# Changing a minibinder against a cellobiose-specific IIB component

The target was the cellobiose-specific IIB component of a Clostridiaceae phosphotransferase system (PTS).

Target sequence: MVNILLVCNAGMSTSILVEKMKKAAAEKGIEAKIWALSSVEAKKTKEEVDVVLVAPQLKFAAKDIQNSFKDKPLGVIDMRIYGTIDGVGALEQAVNLIK

Starting binder: SESVVEALFDALREFARGQGEDARRKVRQIIATVRSDPDLSPEDAQHFIISQLIDLMRENGLSRREARRHLRRLARRRAPEALALVDERFQ

In silico complex, binder last:
Amino acid sequence: MVNILLVCNAGMSTSILVEKMKKAAAEKGIEAKIWALSSVEAKKTKEEVDVVLVAPQLKFAAKDIQNSFKDKPLGVIDMRIYGTIDGVGALEQAVNLIK
Amino acid sequence: SESVVEALFDALREFARGQGEDARRKVRQIIATVRSDPDLSPEDAQHFIISQLIDLMRENGLSRREARRHLRRLARRRAPEALALVDERFQ
Repeated sequence: MVNILLVCNAGMSTSILVEKMKKAAAEKGIEAKIWALSSVEAKKTKEEVDVVLVAPQLKFAAKDIQNSFKDKPLGVIDMRIYGTIDGVGALEQAVNLIK
Repeated sequence: SESVVEALFDALREFARGQGEDARRKVRQIIATVRSDPDLSPEDAQHFIISQLIDLMRENGLSRREARRHLRRLARRRAPEALALVDERFQ
């Protein structure tokens, strides 16, 4: 089970991206828990997190978010991946950060 | 192609002008994000801006259909080269 947290502003694109990532994980046979939180919620969460993806419009806060997840890999979602709502690409970004 | 990106920035500003300070702040953040990456292709920038404009419209009370209609109108007037990307995003 891989616990993938997206840190983002709440929005329709984020919800769709999460669902497409779940579909991609199922198709690849990857057991993953995938969800999204605001930066405020992310700093307070007690959920187990293996990798953090930060939405590109929050890239300037990525260092601050990293402070809440010091022992976890973190990356900013590529603007093309986020803008096209590429669930496969976003899942690949998360998986690549863990290795 | 940089001119299409600037036209889409103008579309963001136009929409936000009718919505309030929270929307205007989000537009400034979107523009700053795009401008912070000098290696970002104009095409990738257009995809990102269109996605953000759709989210902004939906956040401000437009249905998916209303957002499509409004965005197509804005794109036709300001950035007709982006119409294909707009239509692709609503597939």

Every structure and binding outcome here was computed, not measured.

## Lys26 to Arg and Ser51 to Thr

Binder Lys26, on helix 2, had no lasting contact, while Ser51, on helix 3, hydrogen-bonded to target Ser13 and touched Gly83. The changes were predicted to stabilize binding greatly, and this design became the current lead.

Arg26 reached target Asn9, and Thr51 moved its hydrogen bond to the target's Gly83 backbone. Threonine's extra methyl may have improved the fit, though either change could be responsible.

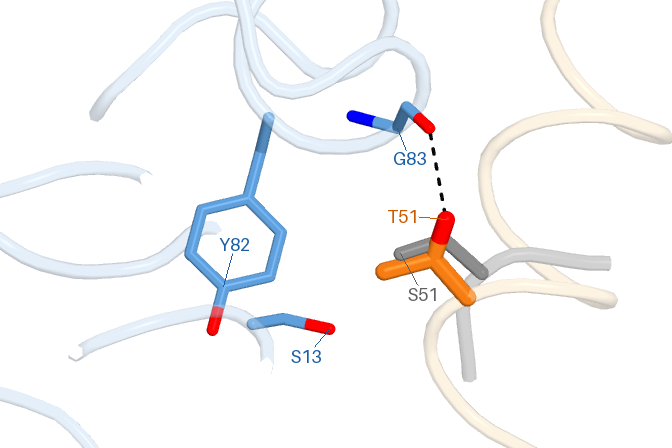
Ser51 to Thr (old side chain gray, new orange) beside target Ser13, Tyr82 and Gly83 (blue). Here and below, any dashes link polar atoms that lie close in one sampled model; the text goes by what most predictions agree on, which may be fewer bonds.

## Asp44 to Gln and Glu59 to Leu

On helix 3, Asp44 formed a salt bridge with target Arg80, and Glu59 grazed the target's Asn9 to Gly11 loop. The pair was computed to be highly unfavorable.

Leu59 met target Ala10. Neutral Gln44 still touched target Arg80 but lost the salt bridge, a plausible cost.

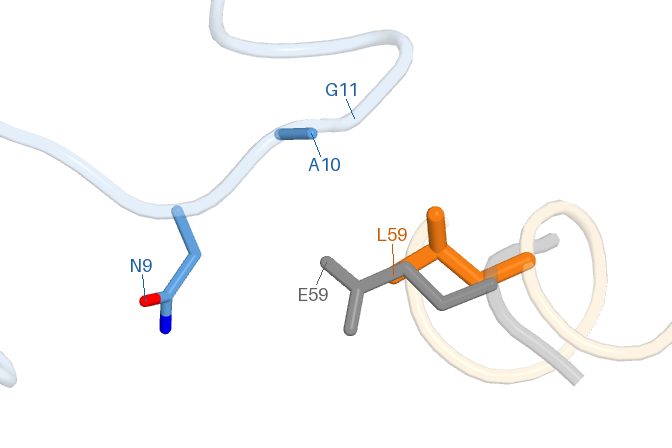
Glu59 to Leu near target Asn9, Ala10 and Gly11.

## Ile54 to Trp and Arg58 to Met

Both helix 3 residues only brushed target Met12. Replacing them did essentially nothing to predicted binding, and neither change was kept.

Both new side chains rested against target Met12, and Trp54 also reached target Ile16. Extra hydrophobic contact here apparently offered little.

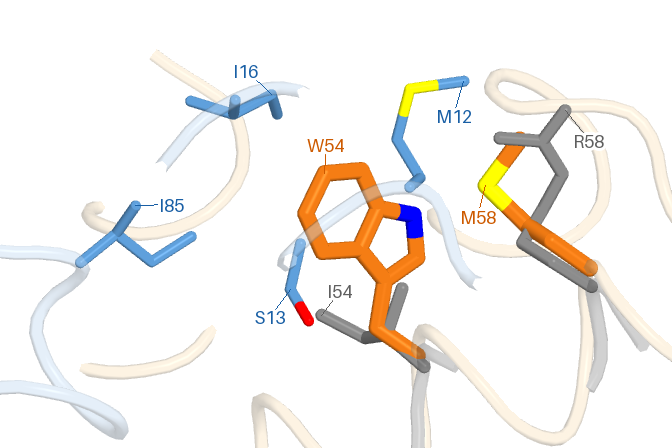
Ile54 to Trp and Arg58 to Met near target Met12 and Ile16.

## Leu40 to Val and Ser41 to Pro

In the loop before helix 3, Leu40 touched target Met79, while Ser41 had no regular partner. With these changes, the current lead was outperformed in the prediction and replaced.

Val40 stayed against target Met79, which gained binder Val34 as a neighbor but lost Thr33 and Asp37. Arg26 left target Asn9. Pro41 made no lasting contact but may have stiffened the loop.

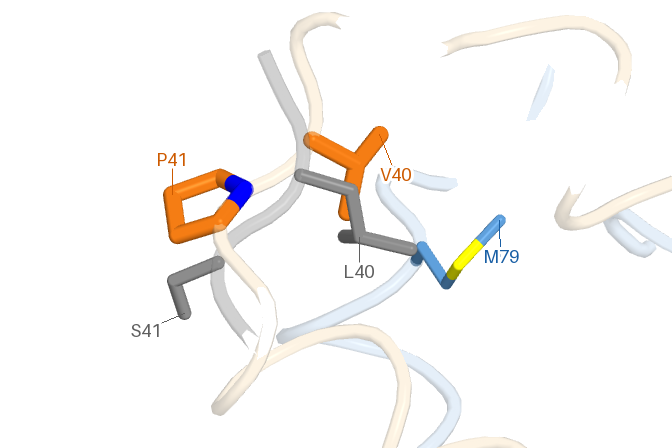
Leu40 to Val and Ser41 to Pro near target Met79.

## Phe48 to Tyr and Thr51 to Asn

Phe48, on helix 3, nestled among target Pro56, Met79 and Tyr82, and Thr51 lay against target Gly83 and Ile85. Modelled association was strongly disfavored relative to the current lead.

Tyr48 hydrogen-bonded to target Gln57, which lost its bond to binder Gln52. Asn51 kept the bond to target Gly83 but no longer fitted against it. Added polarity may have suited neither site.

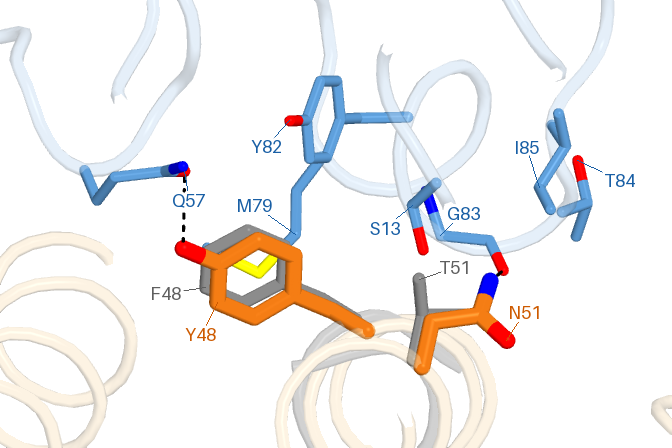
Phe48 to Tyr and Thr51 to Asn near target Gln57, Tyr82 and Gly83.

## Asp37 to Asn and Phe48 to Asn

Loop residue Asp37 skimmed target Lys59, and Phe48 covered its hydrophobic patch. This design was predicted to destabilize binding severely.

Asn37 gained a hydrogen bond to target Lys59, but Asn48 lost target Pro56 and Tyr82. A small amide probably could not replace the ring's broad nonpolar surface.

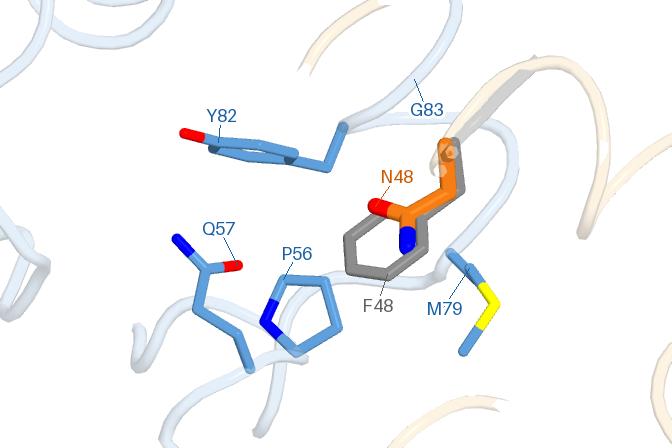
Phe48 to Asn near target Pro56, Met79 and Tyr82.

## His47 to Arg and Glu59 to Ala

His47, on helix 3, leaned on target Gly83 and Thr84, while Glu59 grazed target Ala10 and Gly11. The pair had no appreciable computed effect and was dropped.

Both positions largely withdrew from the target, and Asp44 lost its salt bridge. New contacts, including a hydrogen bond from binder Thr33 to the target's Pro56 backbone, may have compensated, suggesting that the bridge was not indispensable.

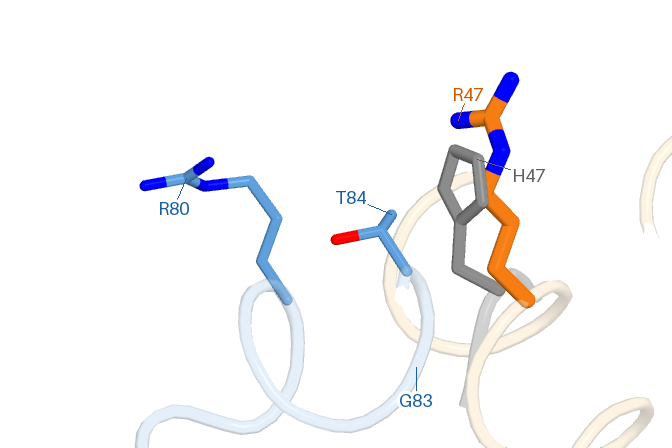
His47 to Arg near target Arg80, Gly83 and Thr84.

## Gln29 to Glu and Ile30 to Val

On helix 2, Gln29 brushed target Gln57 and Leu58, and Ile30 had no consistent contact. The changes left predicted binding about the same, so the current lead stayed.

Glu29 only skimmed target Gln57 and Val30 remained unengaged, so both were probably too peripheral to matter.

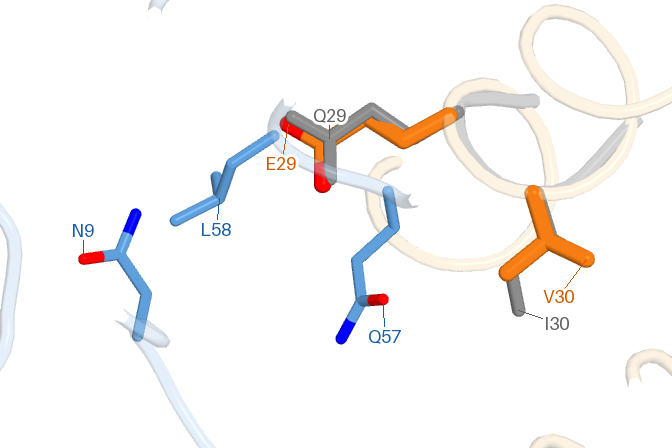
Gln29 to Glu and Ile30 to Val near target Gln57 and Leu58.

## Asp44 to Gln and Thr51 to His

Asp44 paired with target Arg80, and Thr51 fitted against target Gly83 and Ile85. The current lead remained by far the better predicted binder.

Gln44 again lacked the salt bridge. His51, like asparagine earlier, kept the hydrogen bond to target Gly83 without the close fit. Either loss could have mattered.

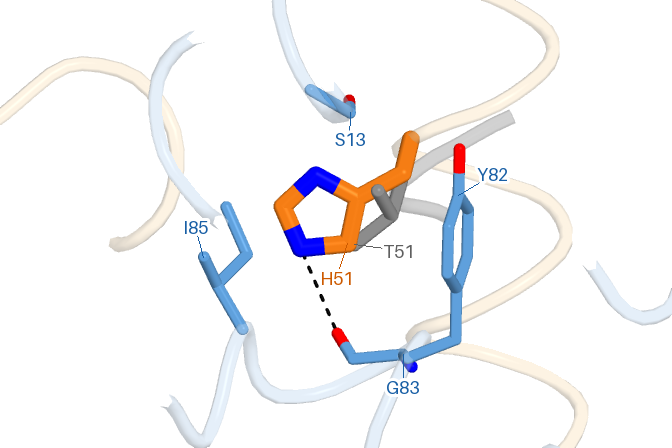
Thr51 to His near target Gly83 and Ile85.

## Val40 to Arg and Gln52 to Leu

Val40 touched target Met79, and Gln52, on helix 3, hydrogen-bonded to target Gln57. Modelled association was favored over the current lead, and both changes were carried forward.

Arg40 retained target Met79, while Leu52 lay against target Gln57 and Tyr82. Binder Thr33 also gained a hydrogen bond to the target's Pro56 backbone. Leucine may have extended the nonpolar surface beside binder Phe48, though its contribution was not isolated.

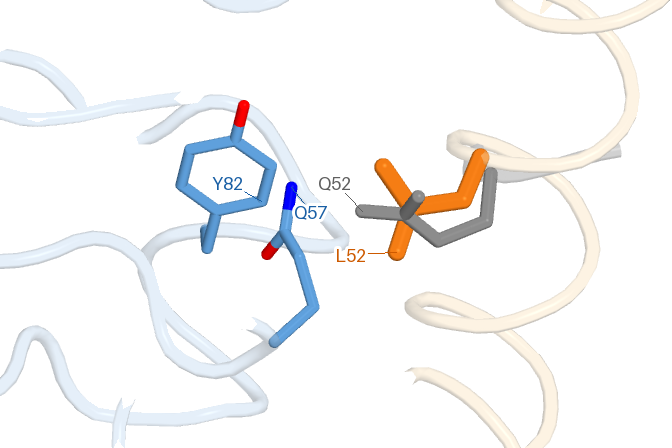
Gln52 to Leu near target Gln57 and Tyr82.

## Asp44 to Gln and Arg89 to Thr

Asp44 bridged to target Arg80, while Arg89, on helix 5, hydrogen-bonded to the target's Gly83 backbone and touched Thr84. The predicted verdict was a large destabilization of binding.

Gln44 lost the bridge and the shorter Thr89 fell out of contact. Removing two polar anchors together was probably costly.

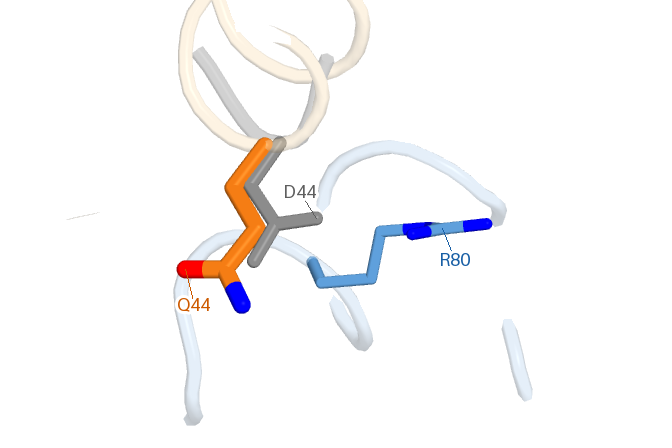
Asp44 to Gln near target Arg80.

## Glu43 to Trp and Asp44 to Trp

Glu43, on helix 3, grazed target Arg80, the partner of binder Asp44. These changes were computed to be unfavorable.

Both tryptophans lay against target Arg80. Aromatic rings can interact well with arginine, which perhaps partly offset the missing salt bridge.

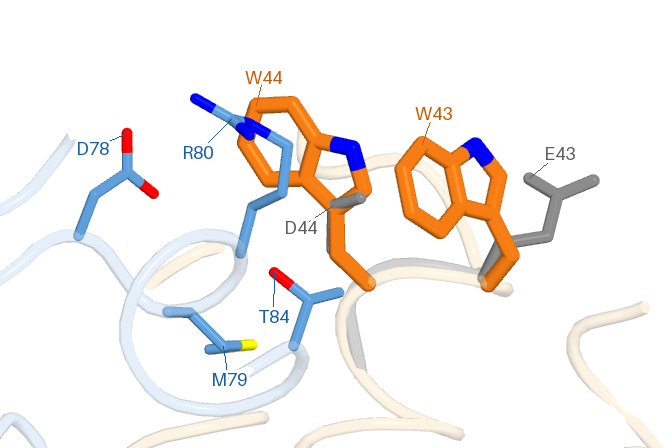
Glu43 to Trp and Asp44 to Trp near target Asp78 and Arg80.

## His47 to Arg and Glu59 to Ala, revisited

In the current lead, His47 still met target Gly83 and Thr84, and Glu59 skimmed target Ala10 to Met12. The pair again did little to predicted binding and was not kept.

Arg47 made only glancing contact and Ala59 nothing lasting, suggesting that the original contacts were dispensable.

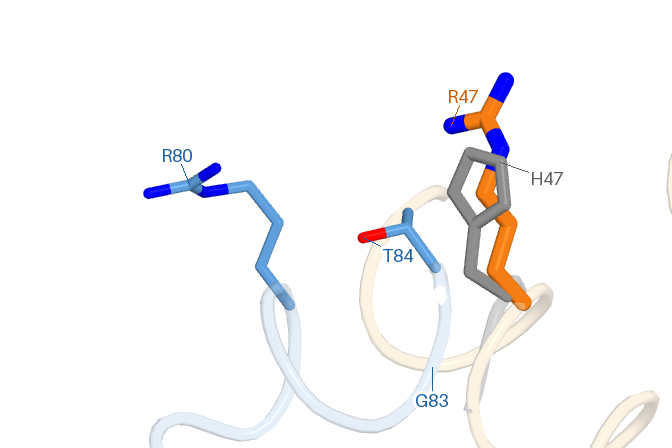
His47 to Arg beside target Arg80, Gly83 and Thr84.

## Phe48 to Ile and Glu59 to Arg

Phe48 contacted target Pro56, Gln57, Met79 and Tyr82, while Glu59 sat at the interface's edge. In the prediction, the current lead stayed far ahead.

Ile48 touched only target Met79 and Gly83, and Arg59 found no partner. The binder shifted, with Thr33 losing target Pro56 and Gln57. Hydrophobicity alone seemed insufficient at position 48, where the flat ring may help seat the binder.

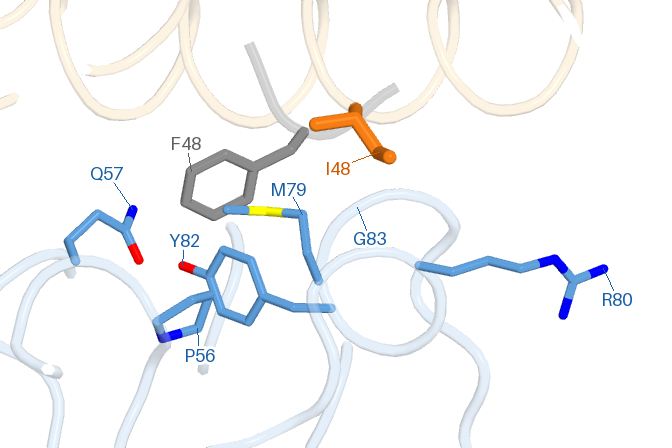
Phe48 to Ile near target Pro56, Met79, Tyr82 and Gly83.

## Asp44 to Glu and Arg89 to Asp

Asp44 paired with target Arg80, close to the like-charged target Asp78, and Arg89 held target Gly83 and Thr84. Modelled association was strongly disfavored.

Glu44 remained near target Asp78 but lost the salt bridge, suggesting that length mattered as well as charge. Asp89, whose carboxylate cannot donate a hydrogen bond as arginine does, lost contact.

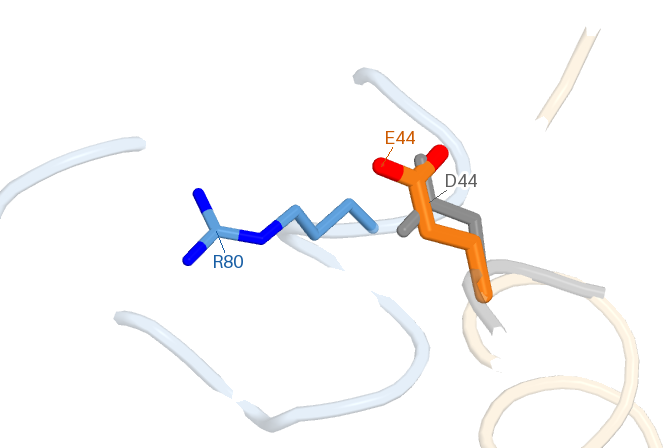
Asp44 to Glu near target Arg80.

## Ile30 to Leu and His47 to Asn

Ile30 had no regular partner, and His47 rested on target Gly83 and Thr84. This design was predicted to destabilize binding.

Asn47 kept both neighbors and Leu30 stayed unengaged. Binder Thr33 lost target Lys59, but the contacts offered no clear explanation.

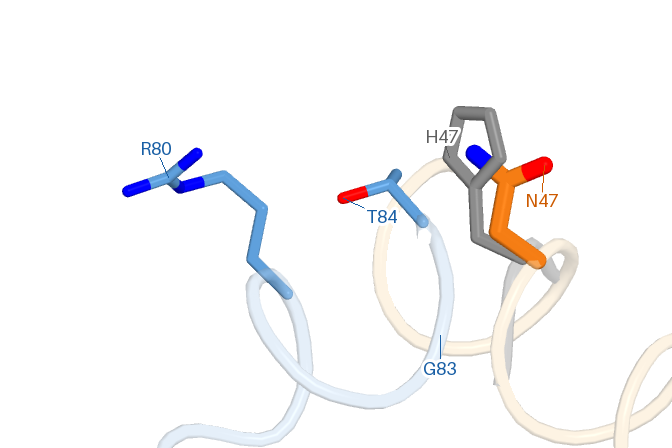
His47 to Asn near target Gly83 and Thr84.

## Ile30 to Leu and Leu52 to Phe

Ile30 lay outside the interface, while Leu52 touched target Gln57 and Tyr82. The computed effect was unfavorable.

Both new residues merely brushed target Gln57, and position 52 lost target Tyr82. The ring may have fitted poorly, although Leu30, shared with the previous design, could also have contributed.

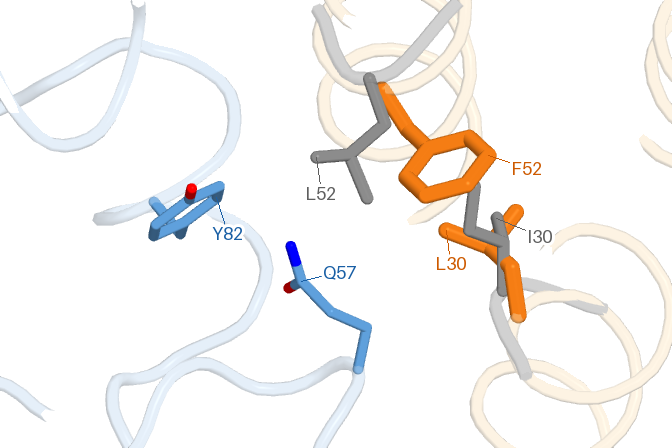
Ile30 to Leu and Leu52 to Phe near target Gln57 and Tyr82.

## Gln29 to Leu and Thr51 to Tyr

Gln29 grazed target Asn9 and Gln57, and Thr51 hydrogen-bonded to target Gly83. The changes sharply reduced predicted binding.

Leu29 stayed peripheral. Tyr51 spread across target Ser13, Tyr82, Gly83 and Ile85, and its hydrogen bond moved to the Ser13 backbone. Despite the wider contact, it was probably too bulky for this site.

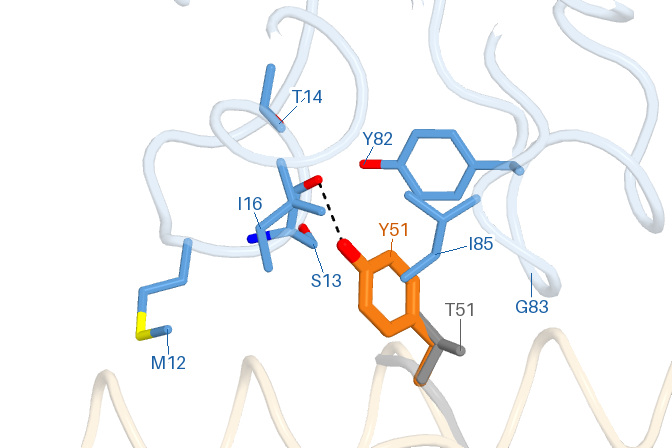
Thr51 to Tyr near target Ser13, Tyr82, Gly83 and Ile85.

## What this target wants from a binder

The best design came from the Val40 to Arg and Gln52 to Leu step and also carried Arg26, Pro41 and Thr51. It was predicted to bind far better than the start, with a confidently modelled interface.

Final binder: SESVVEALFDALREFARGQGEDARRRVRQIIATVRSDPDRPPEDAQHFIITLLIDLMRENGLSRREARRHLRRLARRRAPEALALVDERFQ

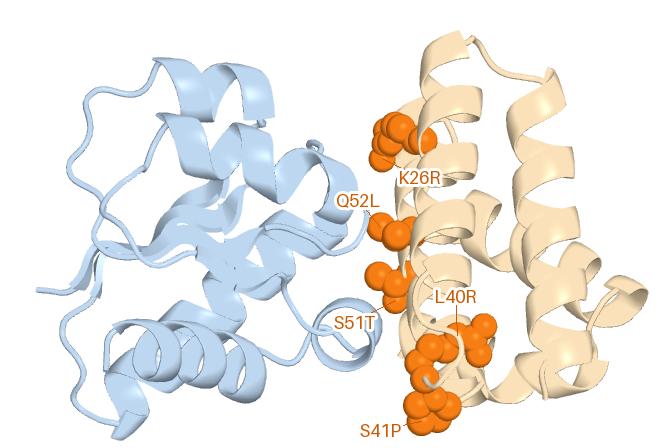
The final complex, with the target pale blue, the binder pale orange and side chains differing from the start as orange spheres.

The predictions favored an interface centered on binder helix 3. Phenylalanine at 48 covered target Pro56, Met79 and Tyr82, with aliphatic leucine at 52 alongside. Compact threonine at 51 both fitted against and hydrogen-bonded to target Gly83. Short, acidic aspartate at 44 paired with target Arg80, and long arginine at 89 reached the target's Gly83 backbone. Binder Thr33, Ser36 and Asp55 added hydrogen bonds but were never varied.

Because changes came in pairs, these preferences remain inferences. The predictions argued against replacing Asp44, Phe48 or Arg89, enlarging Thr51 or Leu52, and possibly introducing Leu30 or Asn47. Extra hydrophobic contact near target Met12 brought no predicted gain.